# A nanobody against an HSF-type DNA-binding domain

The starting design is a 114-residue nanobody that rests all three CDR loops on its target, an HSF-type DNA-binding domain-containing protein from Neognathae. Every structure and binding effect described here is predicted by computation, not measured.

Target sequence: MREVPALPRGPAAPAAPSPVPGFLAKLWALLEDPDSDDVICWSRNGENFCILDEQRFAKELLPKYFKHNNISSFIRQLNMYGFRKVIALENGIITAEKSSVIEFQHPFFKQGKAHLLENIKRKV

Starting design: DVQLQESGGGLVQAGGSLRLSCAASGSIDSMFEIGWWRQAPGKEREFVARILGDGRKKLADSVKGRFTISIDSAENTLALQMNRLKPEDTAVYYCFAIRYGRYWGQGTQVTVSS

The predicted pose of the binder on its target:
């Protein structure tokens, strides 16, 4: 007798898109765009993201996705959503002042896990 | 600080193959980017291929289908497999990495004879 497996609803097809703030949606789209990878990309096997080239990011990508060229405003928005800047350490020594890369982390902002974005809350 | 050392260059006839290797002093898995650039005599350094910190790869259009880039995590090395080599591929090939700075190897010569 043929066994009928539990219904293969491919495990909970992602629910209908949850509303996410425009900032997070744009940031996600930016990181998923392969044309941006030379400037901003996923890091640490998709756990974090980083800005590889701050000047190109402000000049080329901020205007395209966020309609401004002010990296301080972009970083302020990251802080408002609870992203944390990753402190650069080299051999146990802080190298933030010499780092050409800016890296950020959020527990719910991970490559391949768009369903977690709805858990990111804006502070105040 | 990251130190990069290339090996595997040499002289090869057109249509032949070479495999370049790059040894890194730091874990390759900690790099935000690692890859290959090349410089032919009298020309500017040009992009060849790279791997990002999430494993995504990119190759220059001029080498797509002929070159393959890979990481051997166990040996902590970056490799460039170069097949169907052309005289136009003649250049010094540099390993390049981004971590908290930008780092270059000293280069390895690849010469493709017709």

Numbering runs sequentially along each chain. In CDR1, Phe32 lies against the target's Ser43, Cys50, Leu52, Val101 and Glu103. In CDR2, Arg50, Arg56 and Lys58 form salt bridges with the target's acidic pair, Asp37 and Asp38. In CDR3, Ile98 meets target Leu52, and Tyr100 meets target Ala88. Each mutant edits the best binder so far, called the parent.

## The starting contacts of the three loops

Problem 1. Do tyrosines in place of Arg50 and Gly53 weaken or strengthen association with the target?

Solution. They are predicted to weaken it greatly, and no reliable pose emerges. In the parent, Arg50 pairs with target Asp37 and Asp38, while Gly53 makes a backbone hydrogen bond with target Asn45. Lost charge, added bulk or both could be responsible.

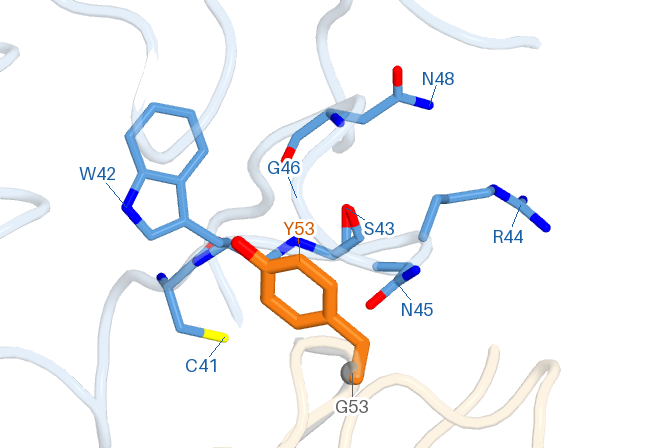
Tyrosine (orange) in place of Gly53 (gray), laid onto the parent's pose, near target Trp42, Arg44 and Asn45 (blue). In every panel, a dashed line is a polar contact in that particular model; the text follows the consensus of the predictions, so the two can differ.

Problem 2. Do aspartate in place of Phe32 and tyrosine in place of Arg102 make the binder stickier?

Solution. No, it is predicted to be far less sticky and cannot be placed with confidence. Aspartate brings negative charge to the ring's site beside target Glu103, and the arginine that bonded to target Ser100 and the Leu52 backbone is gone. Either edit may do the damage.

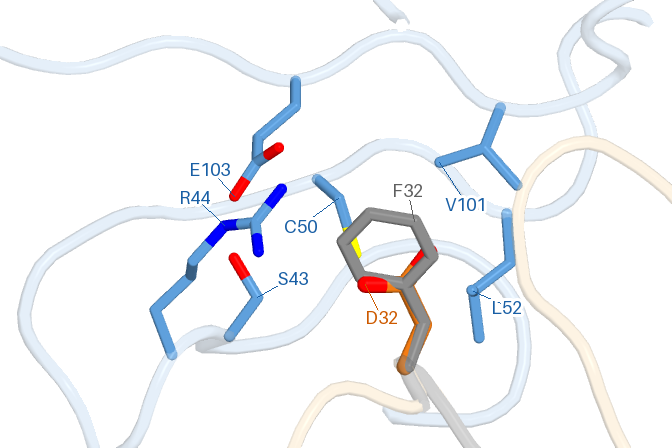
Aspartate in place of Phe32, laid onto the parent's pose, near target Cys50 and Glu103.

## Around the CDR2 turn

Problem 3. How does serine in place of Asp54 affect complex formation?

Solution. Complex formation is predicted to be favored. Aspartate touched target Trp42 and Gln111, whereas serine hydrogen-bonds to target Asp37. The pose shifts: Gly53 loses its backbone bond, but binder Asp29 gains a salt bridge to target Arg44 and backbone bonds to Arg44 and Asn45. Removing negative charge near an acidic patch may permit this resettling. This mutant becomes the parent.

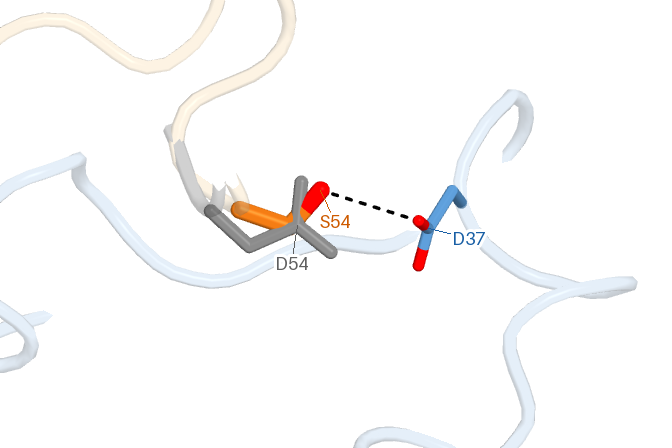
Serine in place of Asp54 beside target Asp37, with the old binder laid onto the new pose.

Problem 4. What is the binding verdict on threonine in place of Ile28 with phenylalanine in place of Ser54?

Solution. Unfavorable: predicted binding is much weaker. Threonine hydrogen-bonds to target Arg44, which isoleucine only grazed. Phenylalanine rests against target Gln111 but gives up serine's bond to Asp37. The turn may prefer a small residue, though neither edit is tested alone.

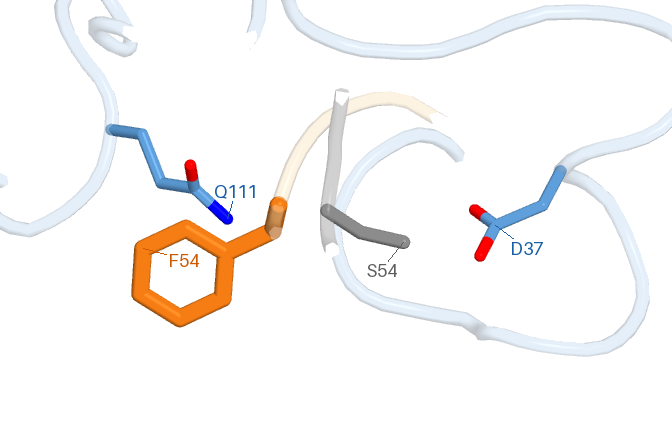
Phenylalanine in place of Ser54, with target Asp37 and Gln111.

Problem 5. Would you expect isoleucine in place of binder Leu52 to loosen the hold?

Solution. Yes, the modelled hold loosens sharply. Isoleucine keeps contact with target Asp37 and adds Cys41. However, binder Asp29 loses its backbone bonds to target Arg44 and Asn45, and binder Glu33 approaches the like-charged target Asp38. These costs apparently outweigh the extra packing.

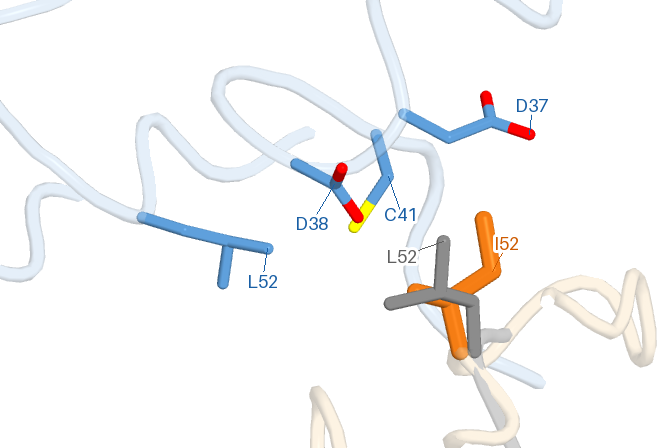
Isoleucine in place of binder Leu52, with target Asp37, Asp38 and Cys41.

## The CDR3 edge and CDR1

Problem 6. Does arginine in place of Gly101 weaken or strengthen association?

Solution. It is predicted to do neither. Glycine skimmed target Lys98 and Val101, while arginine forms a salt bridge with target Glu90. Binder Lys58 also pairs with target Asp38, and Tyr100 gains a backbone bond, but binder Asp29, Ile98 and Arg102 each lose a contact. The changes seem to cancel, and the parent stays.

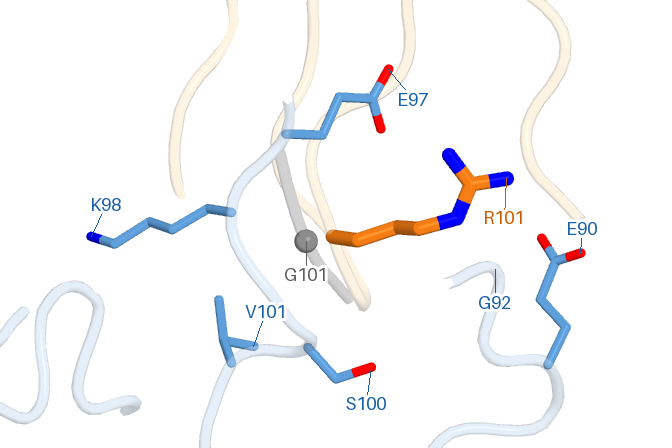
Arginine in place of Gly101, with target Glu90, Lys98 and Val101.

Problem 7. Do threonine in place of Ser30 and arginine in place of Gly101 together make the binder stickier?

Solution. Yes, it is predicted to be stickier. Arginine again reaches target Glu90, with the same exchanges elsewhere. Since arginine alone is neutral, threonine appears to make the difference in this setting. The contacts do not show why: like serine, it only brushes target Ser43 and Asn45. Both edits are carried forward.

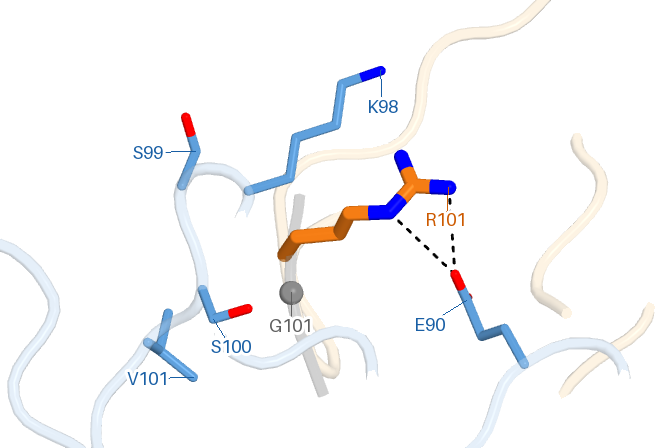
Arginine in place of Gly101, with target Glu90, Ser100 and Val101.

## Across the target's strands and adjoining loops

Problem 8. What does isoleucine in place of Gly53 do to complex formation?

Solution. Complex formation is predicted to be strongly disfavored, with no dependable pose. Glycine lightly touches target Trp42, Ser43 and Arg44. A branched side chain probably crowds this stretch or strains the binder's turn, so sparse contact need not mean spare room.

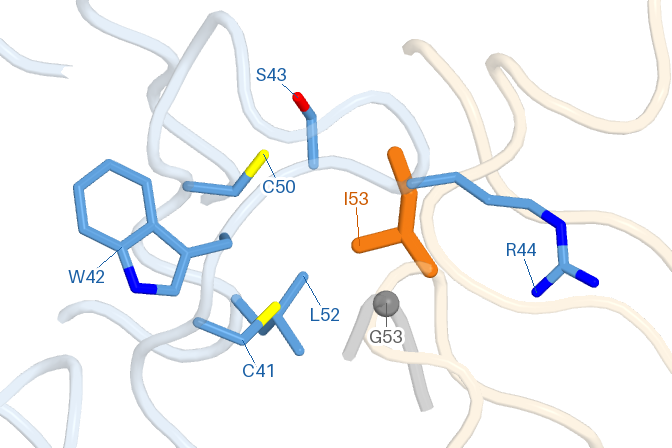
Isoleucine in place of Gly53, with target Trp42, Ser43 and Arg44.

Problem 9. What is the verdict on tryptophan in place of Tyr100?

Solution. Unfavorable: weaker predicted binding. The larger ring extends from target Ala88 to Val86 and Ile87, but backbone bonding moves from target Val101 to Ser99 and Ser100. Binder Phe32 also loses touch with target Asn48. The broader packing may come at the expense of how the loop sits.

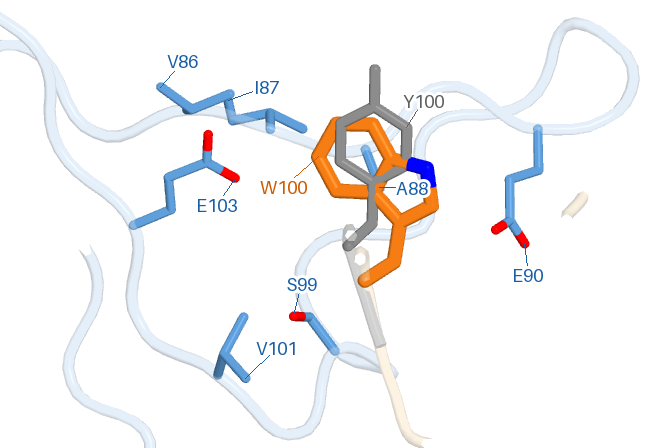
Tryptophan in place of Tyr100, with target Val86, Ile87 and Ala88.

Problem 10. Would serine in place of Ile98 loosen the binder's hold?

Solution. Yes, the computed hold loosens greatly. Isoleucine covers target Leu52, whereas serine finds no lasting partner. Despite new bonds to target Arg44, binder Lys58 loses its salt bridge and Tyr100 its backbone bond to target Val101. The hydrophobic contact probably helps seat CDR3.

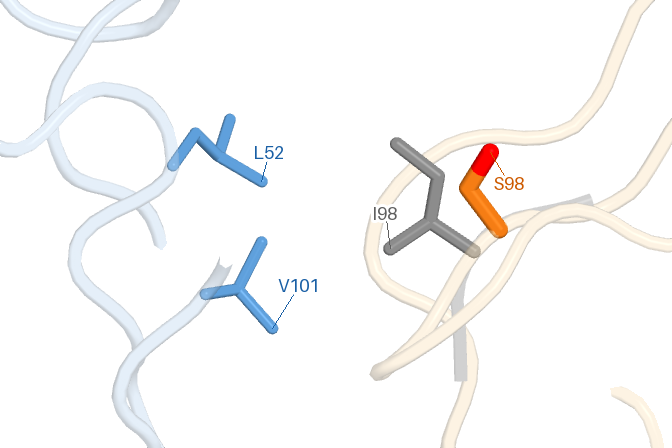
Serine in place of Ile98, with target Leu52 and Val101.

Problem 11. Does tryptophan in place of Glu33 weaken or strengthen association?

Solution. It weakens the predicted association. Tryptophan presses against target Leu52, which glutamate scarcely reached, and hydrogen-bonds to target Asp38. Yet the binder shifts, breaking backbone bonds from its Asp29 and Met31 to target Asn45 and Arg44. That pairing seems worth more than the added packing.

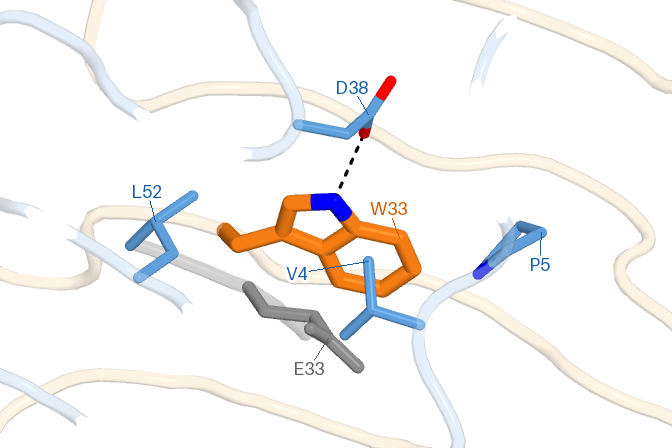
Tryptophan in place of Glu33, with target Asp38 and Leu52.

Problem 12. Does arginine in place of Phe32 make the binder stickier?

Solution. No, it is predicted to be much less sticky, and its placement is uncertain. The parent's ring nestles among target Cys41 to Ser43, Asn48 to Cys50, and Glu103. A flexible, charged side chain presumably fills this site poorly, even with a glutamate nearby.

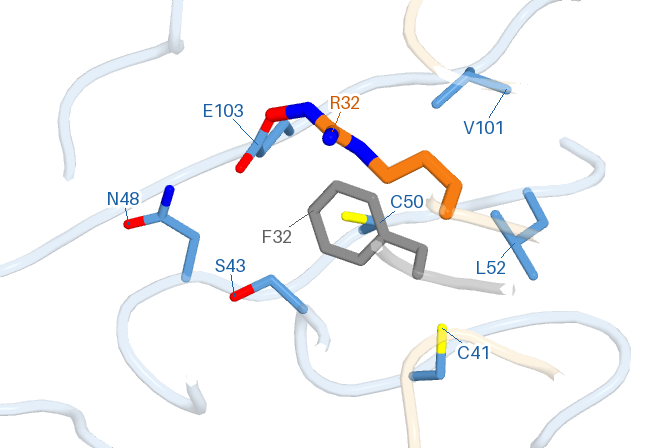
Arginine in place of Phe32, with target Cys41, Cys50 and Glu103.

## The Asp37 and Glu103 neighborhoods

Problem 13. On the present parent, how does isoleucine in place of binder Leu52 affect complex formation?

Solution. Complex formation is predicted to be favored. Isoleucine again adds target Cys41 to the Asp37 contact. This time binder Asp29 and Ser73 gain hydrogen bonds to target Arg44, although Ser54 and Arg56 each lose a bond. Only Thr30 and Arg101 distinguish this mutant from that of Problem 5, so they apparently let isoleucine fit without unseating CDR1. This mutant becomes the parent.

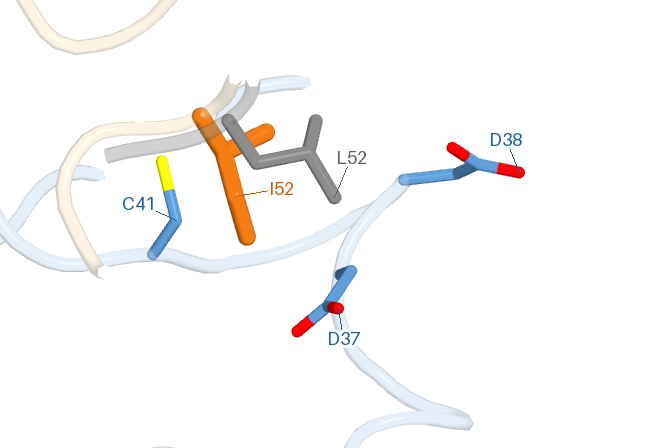
Isoleucine in place of binder Leu52, beside target Asp37, Asp38 and Cys41.

Problem 14. What is the binding verdict on threonine in place of Arg99?

Solution. Unfavorable: binding is expected to weaken. Arginine's salt bridge with target Glu103 disappears, and threonine merely grazes target Val101. Binder Tyr100 also loses its backbone bond to that valine. Both reach and positive charge probably matter here.

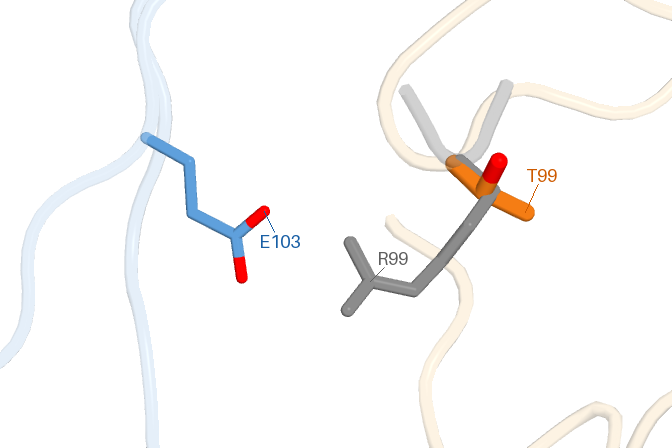
Threonine in place of Arg99, with target Glu103.

Problem 15. Would you expect isoleucine in place of Phe32 to loosen the hold?

Solution. Yes, the predicted hold loosens severely, leaving no trustworthy pose. Isoleucine is hydrophobic but lacks the broad, flat ring that spans target Trp42, Cys50 and Glu103. The site appears to need shape as well as nonpolar character.

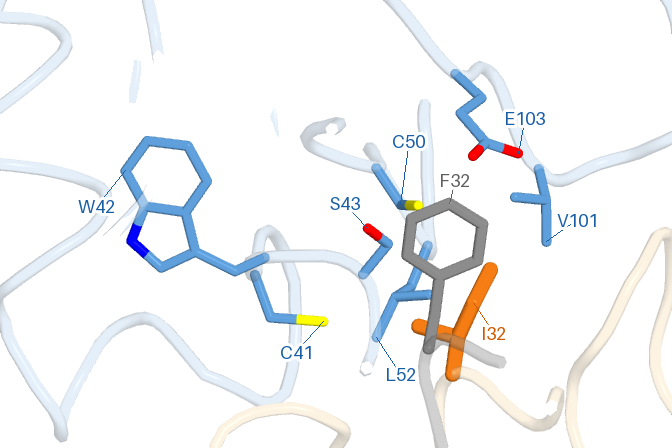
Isoleucine in place of Phe32, with target Trp42, Cys50 and Glu103.

Problem 16. Do tyrosine in place of Phe32 and leucine in place of Tyr100 weaken or strengthen association?

Solution. They weaken the modelled association. Tyr32 keeps phenylalanine's packing and hydrogen-bonds to target Glu103. Leu100 retains target Ala88, also touches Glu103, and moves its backbone bonding to target Ser99 and Ser100. Binder Arg99 loses its salt bridge, perhaps through crowding around Glu103, but neither edit can be singled out.

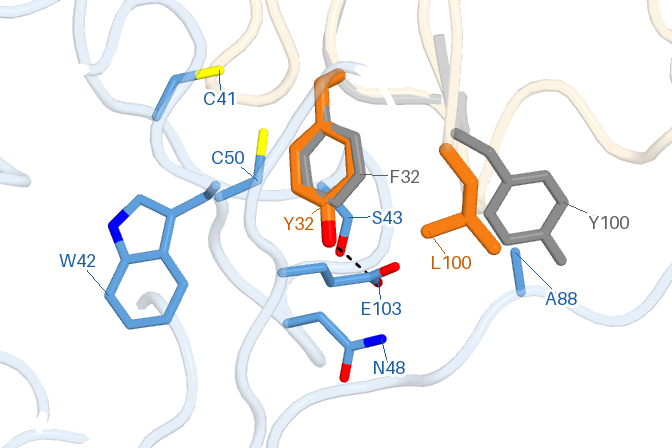
Tyrosine in place of Phe32 and leucine in place of Tyr100, with target Cys50, Ala88 and Glu103.

Problem 17. Does arginine in place of Ser54 make the binder stickier?

Solution. No, it is predicted to be less sticky. Serine hardly meets target Trp42 and Gln111, while arginine hydrogen-bonds with target Arg44 and Gln111. However, binder Asp29 and Ser73 lose bonds to Arg44, and Lys58 loses its bridge to target Asp38. The long side chain seems to disturb more than it adds.

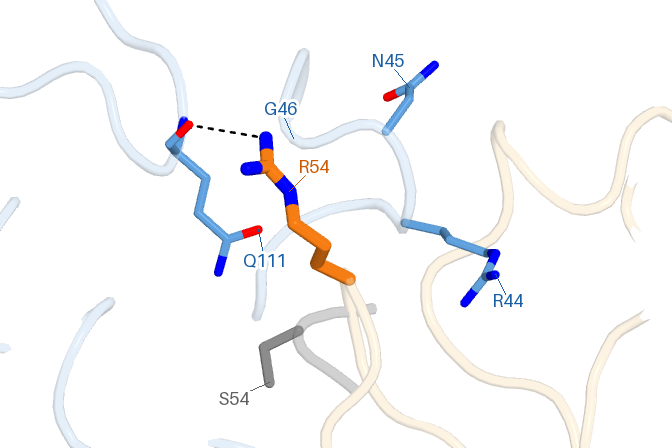
Arginine in place of Ser54, with target Arg44 and Gln111.

## The whole interface

The best design is the mutant of Problem 13, carrying Thr30, Ile52, Ser54 and Arg101. Its interface is confidently modelled, and its predicted binding is far better than the starting design's.

Final design: DVQLQESGGGLVQAGGSLRLSCAASGSIDTMFEIGWWRQAPGKEREFVARIIGSGRKKLADSVKGRFTISIDSAENTLALQMNRLKPEDTAVYYCFAIRYRRYWGQGTQVTVSS

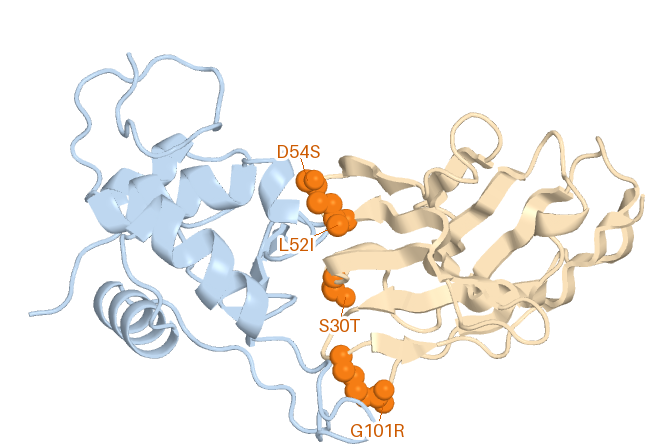
The final complex, with the target pale blue, the binder pale orange and the side chains changed from the start as orange spheres.

The predictions favor phenylalanine at binder position 32, set against the target's strands, and hydrophobic Ile98 over target Leu52. Around them they favor complementary charges: binder Arg50 and Lys58 with target Asp38, Arg56 with target Asp37, Arg99 with target Glu103, and Asp29 with target Arg44. Backbone bonds join CDR1 to target Arg44 and Asn45, and Tyr100 to target Val101.

In CDR2, they favor small residues, Gly53 and Ser54, while Ile52 helps only on the parent carrying Thr30 and Arg101. They argue against charged or aliphatic replacements for Phe32, bulk at binder positions 53 and 54, and tryptophan at 33 or 100. On this target, a larger side chain often gains local contacts while apparently costing more valuable backbone bonds elsewhere.